# Designing an antibody Fv against a bacterial EVE domain-containing protein

Target, a bacterial EVE domain-containing protein: MKPIRVFLLKGKESMIDHVKSIQTLGCAYWKKSRNKKLEVGDICYLYLIGKGHYQVRYRLEVVDTSCVREDSSCWITPFQADENCYKLIPTFTMYEGKELSLDTLEEIGINRHTQFKELNEFQEDFLNKYFE

Starting Fv, with heavy (H:) and light (L:) chains each numbered sequentially: VH: DVQLVESGGGLVQPGGSRKLSCAASGFTFSKYGMHWVRQAPEMGLEWVAYISDDGMRIYYGDTVKGRFTISRDNPKNTLFLQMTSLRSEDTAMYYCARPATEKFFAEINFQYWGQGTSVTVSS VL: NIMLTQSPSSLAVSAGERVTMSCKSTQSLLIRVLNQNPLAWYQQKPGQSPKLLIYWGSKRASGVPDRFTGSGSGTDFTLTINSVQPEDLAVYYCHQALSGNTFGGGTKLEIK

Structure prediction before any mutation:
Amino acid sequence: MKPIRVFLLKGKESMIDHVKSIQTLGCAYWKKSRNKKLEVGDICYLYLIGKGHYQVRYRLEVVDTSCVREDSSCWITPFQADENCYKLIPTFTMYEGKELSLDTLEEIGINRHTQFKELNEFQEDFLNKYFE
Amino acid sequence: DVQLVESGGGLVQPGGSRKLSCAASGFTFSKYGMHWVRQAPEMGLEWVAYISDDGMRIYYGDTVKGRFTISRDNPKNTLFLQMTSLRSEDTAMYYCARPATEKFFAEINFQYWGQGTSVTVSS
Amino acid sequence: NIMLTQSPSSLAVSAGERVTMSCKSTQSLLIRVLNQNPLAWYQQKPGQSPKLLIYWGSKRASGVPDRFTGSGSGTDFTLTINSVQPEDLAVYYCHQALSGNTFGGGTKLEIK
């Protein structure tokens, strides 16, 4: 069986209401990029920028790497169709606390400017405690 | 009584391969993540690898990444380290180690250690 | 990578004396939401495997005598042995678990 990979992923709430997408559609969609190479089964901890968050809020699992995004109702800016997106589903309920800020992430070795990063053992174990 | 017993060491030529074993007893092996840690002669300690209780989380030290493979057989209470492309700097005493607590980062420490098995890489 | 520098590299003392040794980290190990430092101390007696003494910077492991005390936070950590005993002859290592599980180079303690 292939080992699970675990990442930090940042999302801006100013363009897409990711919380609404997860809560109403049961999933989030993510545009592909050169630096963001995900596989089915990968775990992403989602840090939300804006809307009173500024915290890691979700633990997500990648379930599809080539889907049509269907979250148009969740876009704040004009919707941009994409037929080749990642689909991610929550593995736990939303974390609603205040301990998973950028200050905390920096203390465990995650640079404040990082938008996407594979986590080491300590970083993954630290975040997992908040989603048990 | 927690016991960890390493085996499989010995003399190996550079570029060679070797598989180490760690037999565990005295605890529920399948509930604990496990580590390999090595100690070179007259040098300090170096962490080598980690594998989670269910085998789904694996991490390596930078110096062995791509050359060593950690694995476990939970039904047989055995931890393994498959070493390939061995170099002289891999010469060390190899220990398996267990953390103090199950699946819990807050106790990130090596509470229990085996006696070690010696690997010598020399032509 | 986080490096740990231990000092002194060796020392010799008489039984009953107080000993201090230092471990310095290239990066702060303090996690403020936990008020904890993932820093441990190990004792390795001649011919033996390492033995955990201190974890989380200052917590004694089970069965470790009261004479062993860990202190410090952030980048500077100290192991103190308040009244050294003959059986404390060993090399002492610090270890950080924040990133990459690195160890210091050790402090060798000898008893005169």

All structures and binding effects described here come from computation, not experiment.

## Mutant 1: H:Arg57Leu, H:Phe104Tyr and H:Phe105Leu

Problem: How does the starting design respond to H:Arg57Leu in CDR-H2 with H:Phe104Tyr and H:Phe105Leu in CDR-H3?

Solution: These changes are predicted to weaken binding greatly and are dropped. Originally, H:Arg57 hydrogen-bonds to the backbone of target Ile4 and packs against target Ile4, Val6 and Glu124. Both phenylalanines touch target Lys129, and H:Phe105 also meets target Phe126. The mutant cannot be placed reliably, so its contacts are unknown. Leucine lacks arginine's side-chain hydrogen-bond donors, which may contribute.

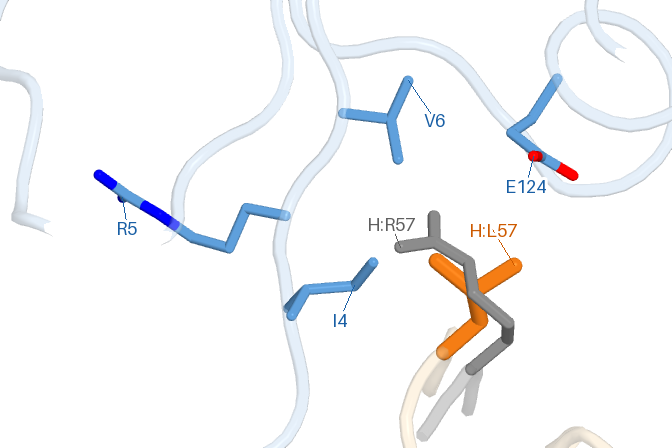
H:Arg57Leu, with the old side chain gray, the new one orange and target Ile4, Arg5, Val6 and Glu124 blue. Throughout, dashed lines are the polar contacts of just the one model drawn; a bond that most other predictions lack is treated as absent in the text.

## Mutant 2: H:Lys103Arg, H:Phe105Thr and L:Ser99Asp

Problem: What follows from H:Lys103Arg and H:Phe105Thr in CDR-H3, plus L:Ser99Asp in CDR-L3?

Solution: The combination is predicted to strengthen binding and becomes the running best. H:Arg103 forms a salt bridge with target Glu132, where lysine had no steady partner. L:Asp99 turns a glancing contact with target Asn120 into a hydrogen bond. H:Thr105 gives up the ring's packing on target Phe126 and Lys129, and L:Ile31 also leaves target Phe126. Meanwhile, H:Tyr59 gains a hydrogen bond to target Glu124 and H:Ile108 reaches target Glu121. The polar gains plausibly outweigh the lost packing, though no single change can be credited.

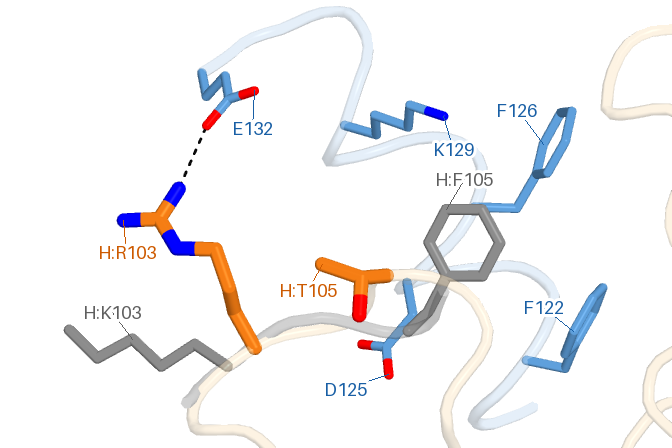
H:Phe105Thr and H:Lys103Arg with target Phe122, Asp125, Phe126, Lys129 and Glu132.

## Mutant 3: H:Arg57Pro, H:Arg103Lys and H:Phe104Leu

Problem: What happens when H:Arg57Pro and H:Phe104Leu accompany the reversion H:Arg103Lys?

Solution: Binding is predicted to weaken sharply, so mutant 2 stays. In that design, H:Arg57 and H:Arg103 form salt bridges with target Glu124 and Glu132 respectively, and H:Phe104 rests on target Asp125. No dependable pose emerges for the mutant. Proline removes a positive charge and could distort CDR-H2, but its effect is not isolated.

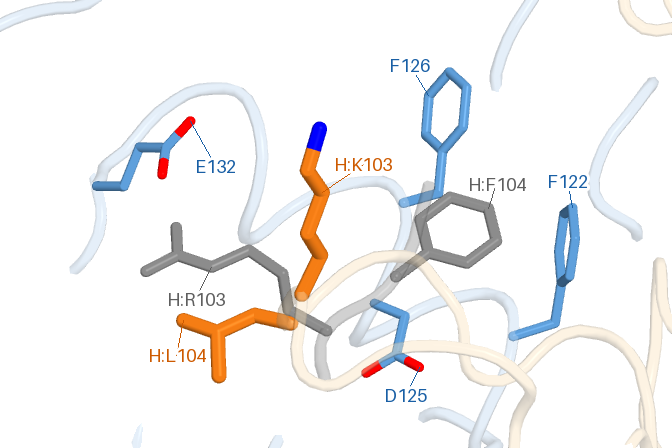
H:Phe104Leu and H:Arg103Lys laid onto the earlier design's pose, with target Phe122, Asp125, Phe126 and Glu132.

## Mutant 4: H:Met56Leu

Problem: What does H:Met56Leu in CDR-H2 do alone?

Solution: Predicted binding is essentially unchanged, and mutant 2 remains the running best. Like methionine, leucine packs against target Met1 and Ile4 and shares a backbone-to-backbone hydrogen bond with the latter. L:Ile31 also regains target Phe126. Either hydrophobic side chain seems adequate, and the backbone bond needs neither in particular.

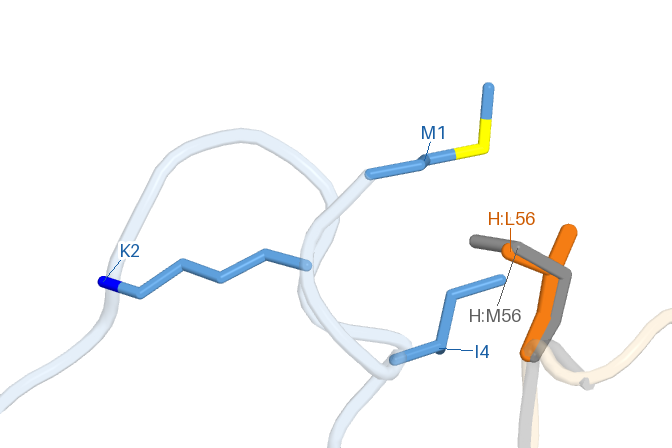
H:Met56Leu beside target Met1, Lys2 and Ile4.

## Mutant 5: L:Ile31Pro

Problem: How does L:Ile31Pro in CDR-L1 fare?

Solution: This single change is predicted to weaken binding severely and is discarded. L:Ile31 lies against the hydrophobic target residues Ile108 and Phe122, whereas the proline mutant has no trustworthy pose. Proline reaches less far and restricts the backbone, so it probably disturbs this packing, the loop's shape or both.

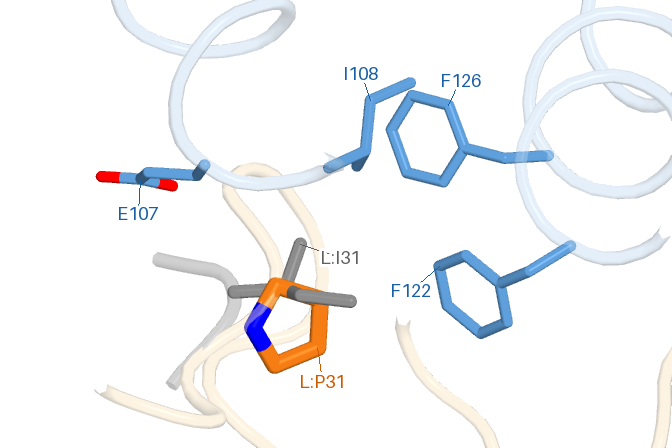
L:Ile31Pro laid onto the earlier design's pose, with target Glu107, Ile108, Phe122 and Phe126.

## Mutant 6: H:Met56Leu and L:Leu30Phe

Problem: What if H:Met56Leu is paired with L:Leu30Phe in CDR-L1?

Solution: Together they are predicted to strengthen binding, and both are carried forward. H:Leu56 preserves methionine's contacts with target Met1 and Ile4. L:Phe30, like the leucine before it, only grazes target Glu107, while L:Leu98 gains a backbone hydrogen bond to target Asn120. Since H:Met56Leu alone is neutral, L:Leu30Phe seems responsible, by itself or through the pairing, although its own contacts do not explain why.

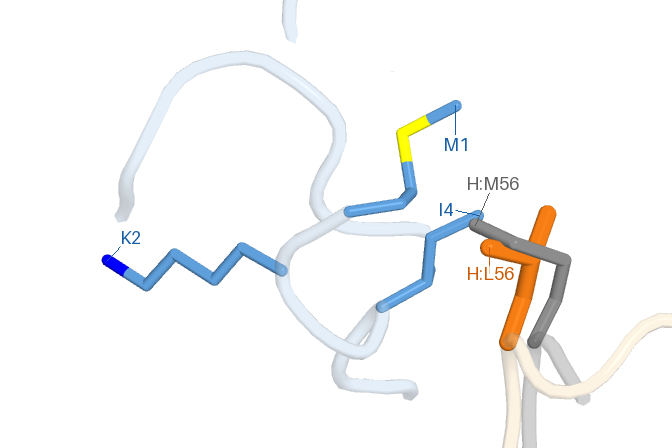
H:Met56Leu with target Met1, Lys2 and Ile4.

## Mutant 7: H:Tyr50Asn and H:Arg57Ile

Problem: How do H:Tyr50Asn and H:Arg57Ile, both in CDR-H2, affect binding?

Solution: They are predicted to weaken it, leaving mutant 6 in place. H:Asn50 keeps tyrosine's contact with target Glu121 and adds a hydrogen bond to it. H:Ile57, however, retains only packing on target Ile4. Gone are arginine's bond to that residue's backbone, its salt bridge with target Glu124 and its packing on target Arg5, Val6 and Glu124. H:Tyr59 also loses its bond to target Glu124, and H:Phe104 leaves target Asp125. Removing the long, charged arginine looks the likelier cause.

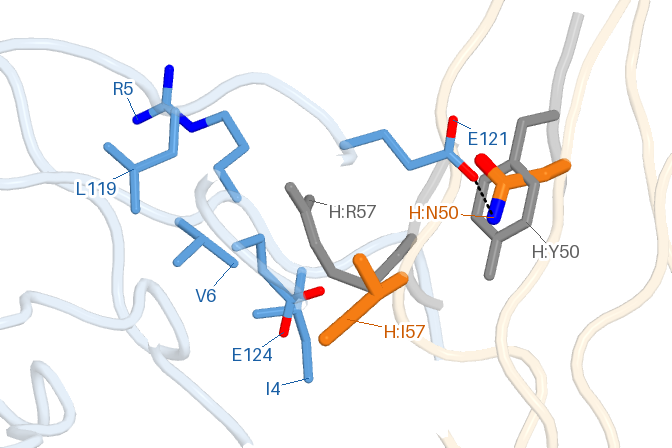
H:Arg57Ile and H:Tyr50Asn with target Ile4, Arg5, Val6, Leu119, Glu121 and Glu124.

## Mutant 8: L:Arg32Ser

Problem: What is the effect of L:Arg32Ser in CDR-L1?

Solution: Serine is predicted to strengthen binding, giving a new running best. Arginine packs against target Glu107 and makes a backbone hydrogen bond to it. Serine keeps that bond and trades the packing for another hydrogen bond. A short hydroxyl side chain may engage this glutamate at less cost in flexibility than a long arginine, despite lacking the complementary charge.

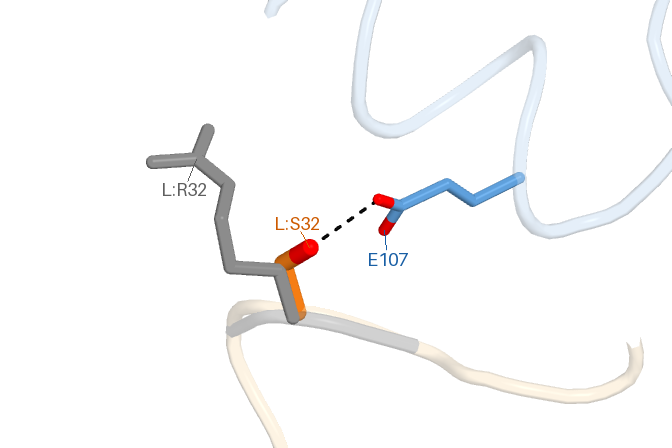
L:Arg32Ser beside target Glu107.

## Mutant 9: H:Ile108Pro and L:Val33Leu

Problem: What comes of H:Ile108Pro in CDR-H3 with L:Val33Leu in CDR-L1?

Solution: The pair is predicted to weaken binding and is not kept. H:Pro108 holds on to target Phe122 but loses target Glu121. L:Leu33 adds target Thr104 to valine's contacts with target Glu99 and Phe126. Along CDR-H3, H:Phe104 and H:Ala106 lose backbone hydrogen bonds to target Asp125, and H:Phe104 trades target Asn128 for Glu121. H:Arg103 gains a salt bridge to target Glu132 and H:Thr105 meets target Phe122, apparently without compensating. Proline may reshape the loop, though leucine could share the blame.

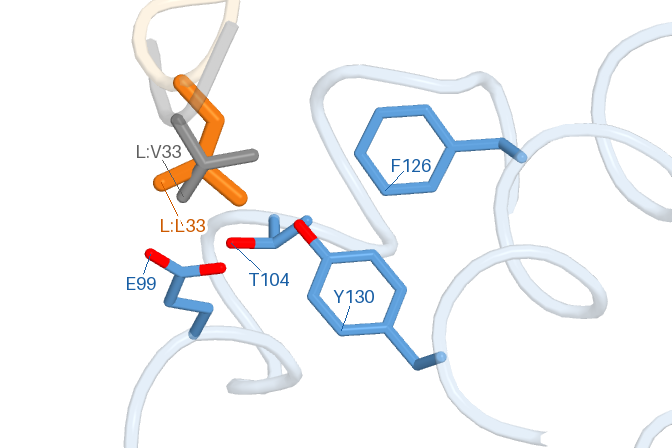
L:Val33Leu with target Glu99, Thr104, Phe126 and Tyr130.

## Mutant 10: H:Ile58Gln, H:Phe104Pro and L:Pro38Val

Problem: How does a mutant combining H:Ile58Gln in CDR-H2, H:Phe104Pro in CDR-H3 and L:Pro38Val in CDR-L1 compare?

Solution: Binding is predicted to weaken, so mutant 8 stands. H:Gln58 still touches target Pro3, and L:Val38 still touches target Phe122. H:Pro104 meets target Glu132 but gives up phenylalanine's packing on target Asp125 and Asn128. The backbone bonds from H:104 and H:Thr105 to target Asp125 disappear, as do the H:Tyr59 bond to target Glu124 and the H:Arg57 contact with target Arg5. Proline has no backbone NH to offer an aspartate, which may explain part of the loss.

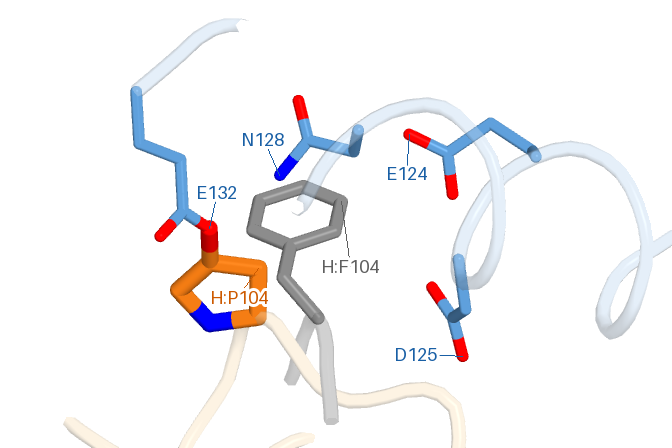
H:Phe104Pro with target Glu124, Asp125, Asn128 and Glu132.

## Mutant 11: H:Ile58Gln, H:Ala106Glu and H:Ile108Pro

Problem: What happens when H:Ala106Glu in CDR-H3 joins H:Ile58Gln and H:Ile108Pro?

Solution: This set is predicted to weaken binding and is dropped. H:Ala106 makes a backbone hydrogen bond to target Asp125 and touches target Phe126, whereas glutamate finds no lasting contact. H:Gln58 keeps target Pro3, and H:Pro108 keeps target Phe122 but loses Glu121. H:Phe104 loses its bond to target Asp125 and swaps target Asn128 for Glu121, and L:Ile31 leaves target Glu107. H:Arg103 does gain salt bridges to target Asp125 and Glu132. The acidic helix may repel the new glutamate, but mutant 9 shows similar losses without it.

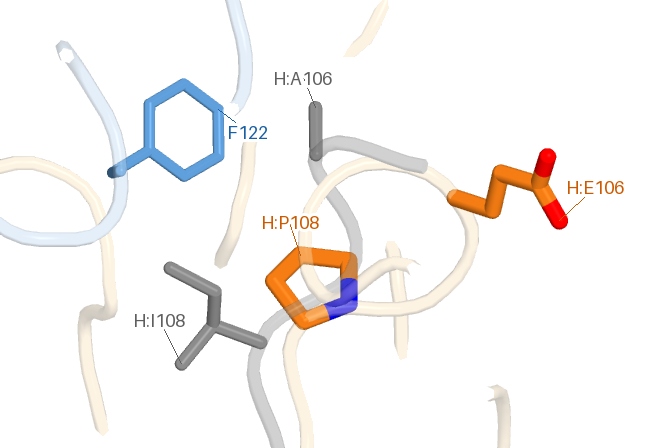
H:Ala106Glu and H:Ile108Pro near target Phe122, with the old binder laid onto the new pose.

## Mutant 12: H:Ile58Gln and L:Val33Leu

Problem: What do H:Ile58Gln and L:Val33Leu do as a pair?

Solution: They are predicted to weaken binding, and neither is retained. Glutamine touches target Pro3 as isoleucine does, while leucine keeps target Glu99 and Phe126 and adds Thr104. These contacts do not explain the decline, and an extra contact evidently need not mean a better fit.

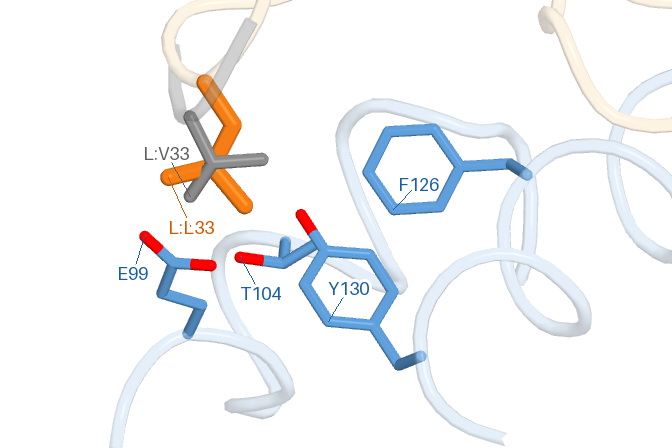
L:Val33Leu among target Glu99, Thr104, Phe126 and Tyr130.

## Mutant 13: H:Phe104Pro and L:Val33Leu

Problem: How does H:Phe104Pro combine with L:Val33Leu?

Solution: A large weakening of binding is predicted, so the running best is unchanged. H:Pro104 merely brushes target Lys129 and Glu132, losing the backbone bond to target Asp125 and the packing on target Asp125 and Asn128. L:Leu33 again adds target Thr104. In CDR-H2, H:Arg57 loses its bond to target Ile4 and its packing on target Ile4 and Arg5, suggesting that the disturbance spreads across the interface.

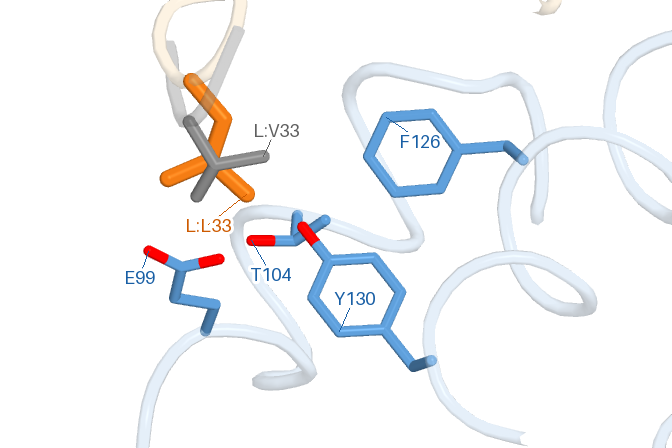
L:Val33Leu beside target Glu99, Thr104, Phe126 and Tyr130.

## Mutant 14: L:Val33Phe

Problem: What does L:Val33Phe do by itself?

Solution: Phenylalanine is predicted to weaken binding greatly and is rejected. Valine sits against target Glu99 and Phe126, but the mutant yields no reliable complex to compare. The site probably lacks room for a rigid ring, which would fit the poorer results of every mutant carrying leucine here.

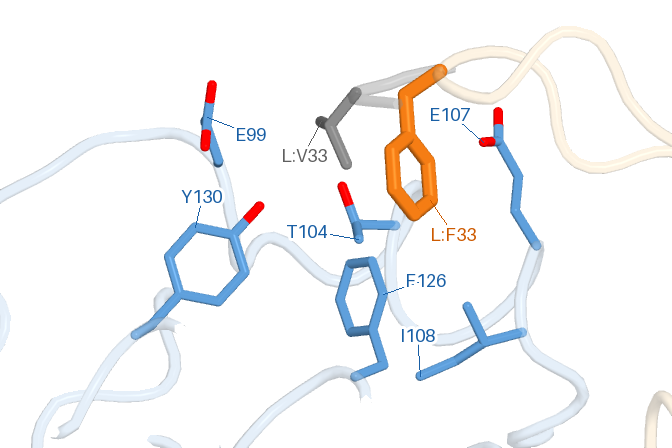
L:Val33Phe with target Glu99, Thr104, Glu107, Ile108, Phe126 and Tyr130.

## The final design

Mutant 8 is the overall best and is predicted to bind far more strongly than the start. It carries H:Met56Leu, H:Lys103Arg, H:Phe105Thr, L:Leu30Phe, L:Arg32Ser and L:Ser99Asp.

Final sequence: VH: DVQLVESGGGLVQPGGSRKLSCAASGFTFSKYGMHWVRQAPEMGLEWVAYISDDGLRIYYGDTVKGRFTISRDNPKNTLFLQMTSLRSEDTAMYYCARPATERFTAEINFQYWGQGTSVTVSS VL: NIMLTQSPSSLAVSAGERVTMSCKSTQSLFISVLNQNPLAWYQQKPGQSPKLLIYWGSKRASGVPDRFTGSGSGTDFTLTINSVQPEDLAVYYCHQALDGNTFGGGTKLEIK

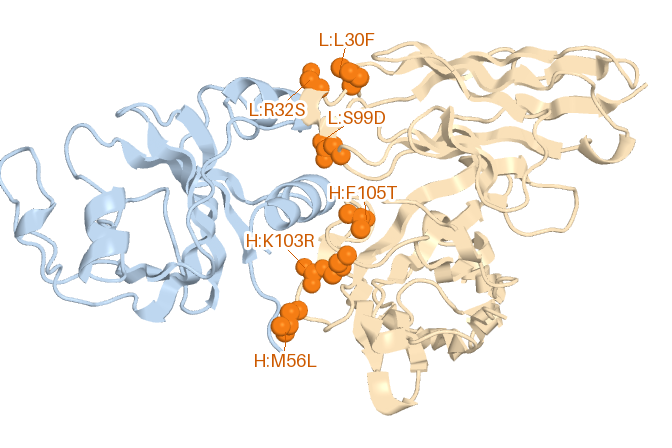
The final complex, with the target pale blue, the binder pale orange and side chains that differ from the start as orange spheres.

## What this target wants from a binder

The predictions favor positive charges and hydrogen-bond donors facing the target's acidic helix. In the final model, H:Arg57, H:Arg103 and H:Tyr59 converge on target Glu124, while the backbone of H:Phe104, H:Thr105 and H:Ala106 engages target Asp125. Short polar side chains suit L:32, beside target Glu107, and apparently L:99, beside target Asn120.

They also favor aliphatic side chains over target Ile108, Phe122 and Phe126, supplied by L:Ile31, L:Val33, L:Leu34, L:Leu98 and H:Ile108. At the target's N-terminus, either leucine or methionine serves at H:56.

The clearest things to avoid are proline at L:31 and phenylalanine at L:33. Replacing H:Arg57, or introducing proline at H:104 or H:108, glutamate at H:106, glutamine at H:58 or leucine at L:33, is also disfavored in the predictions, though that evidence comes only from combined changes.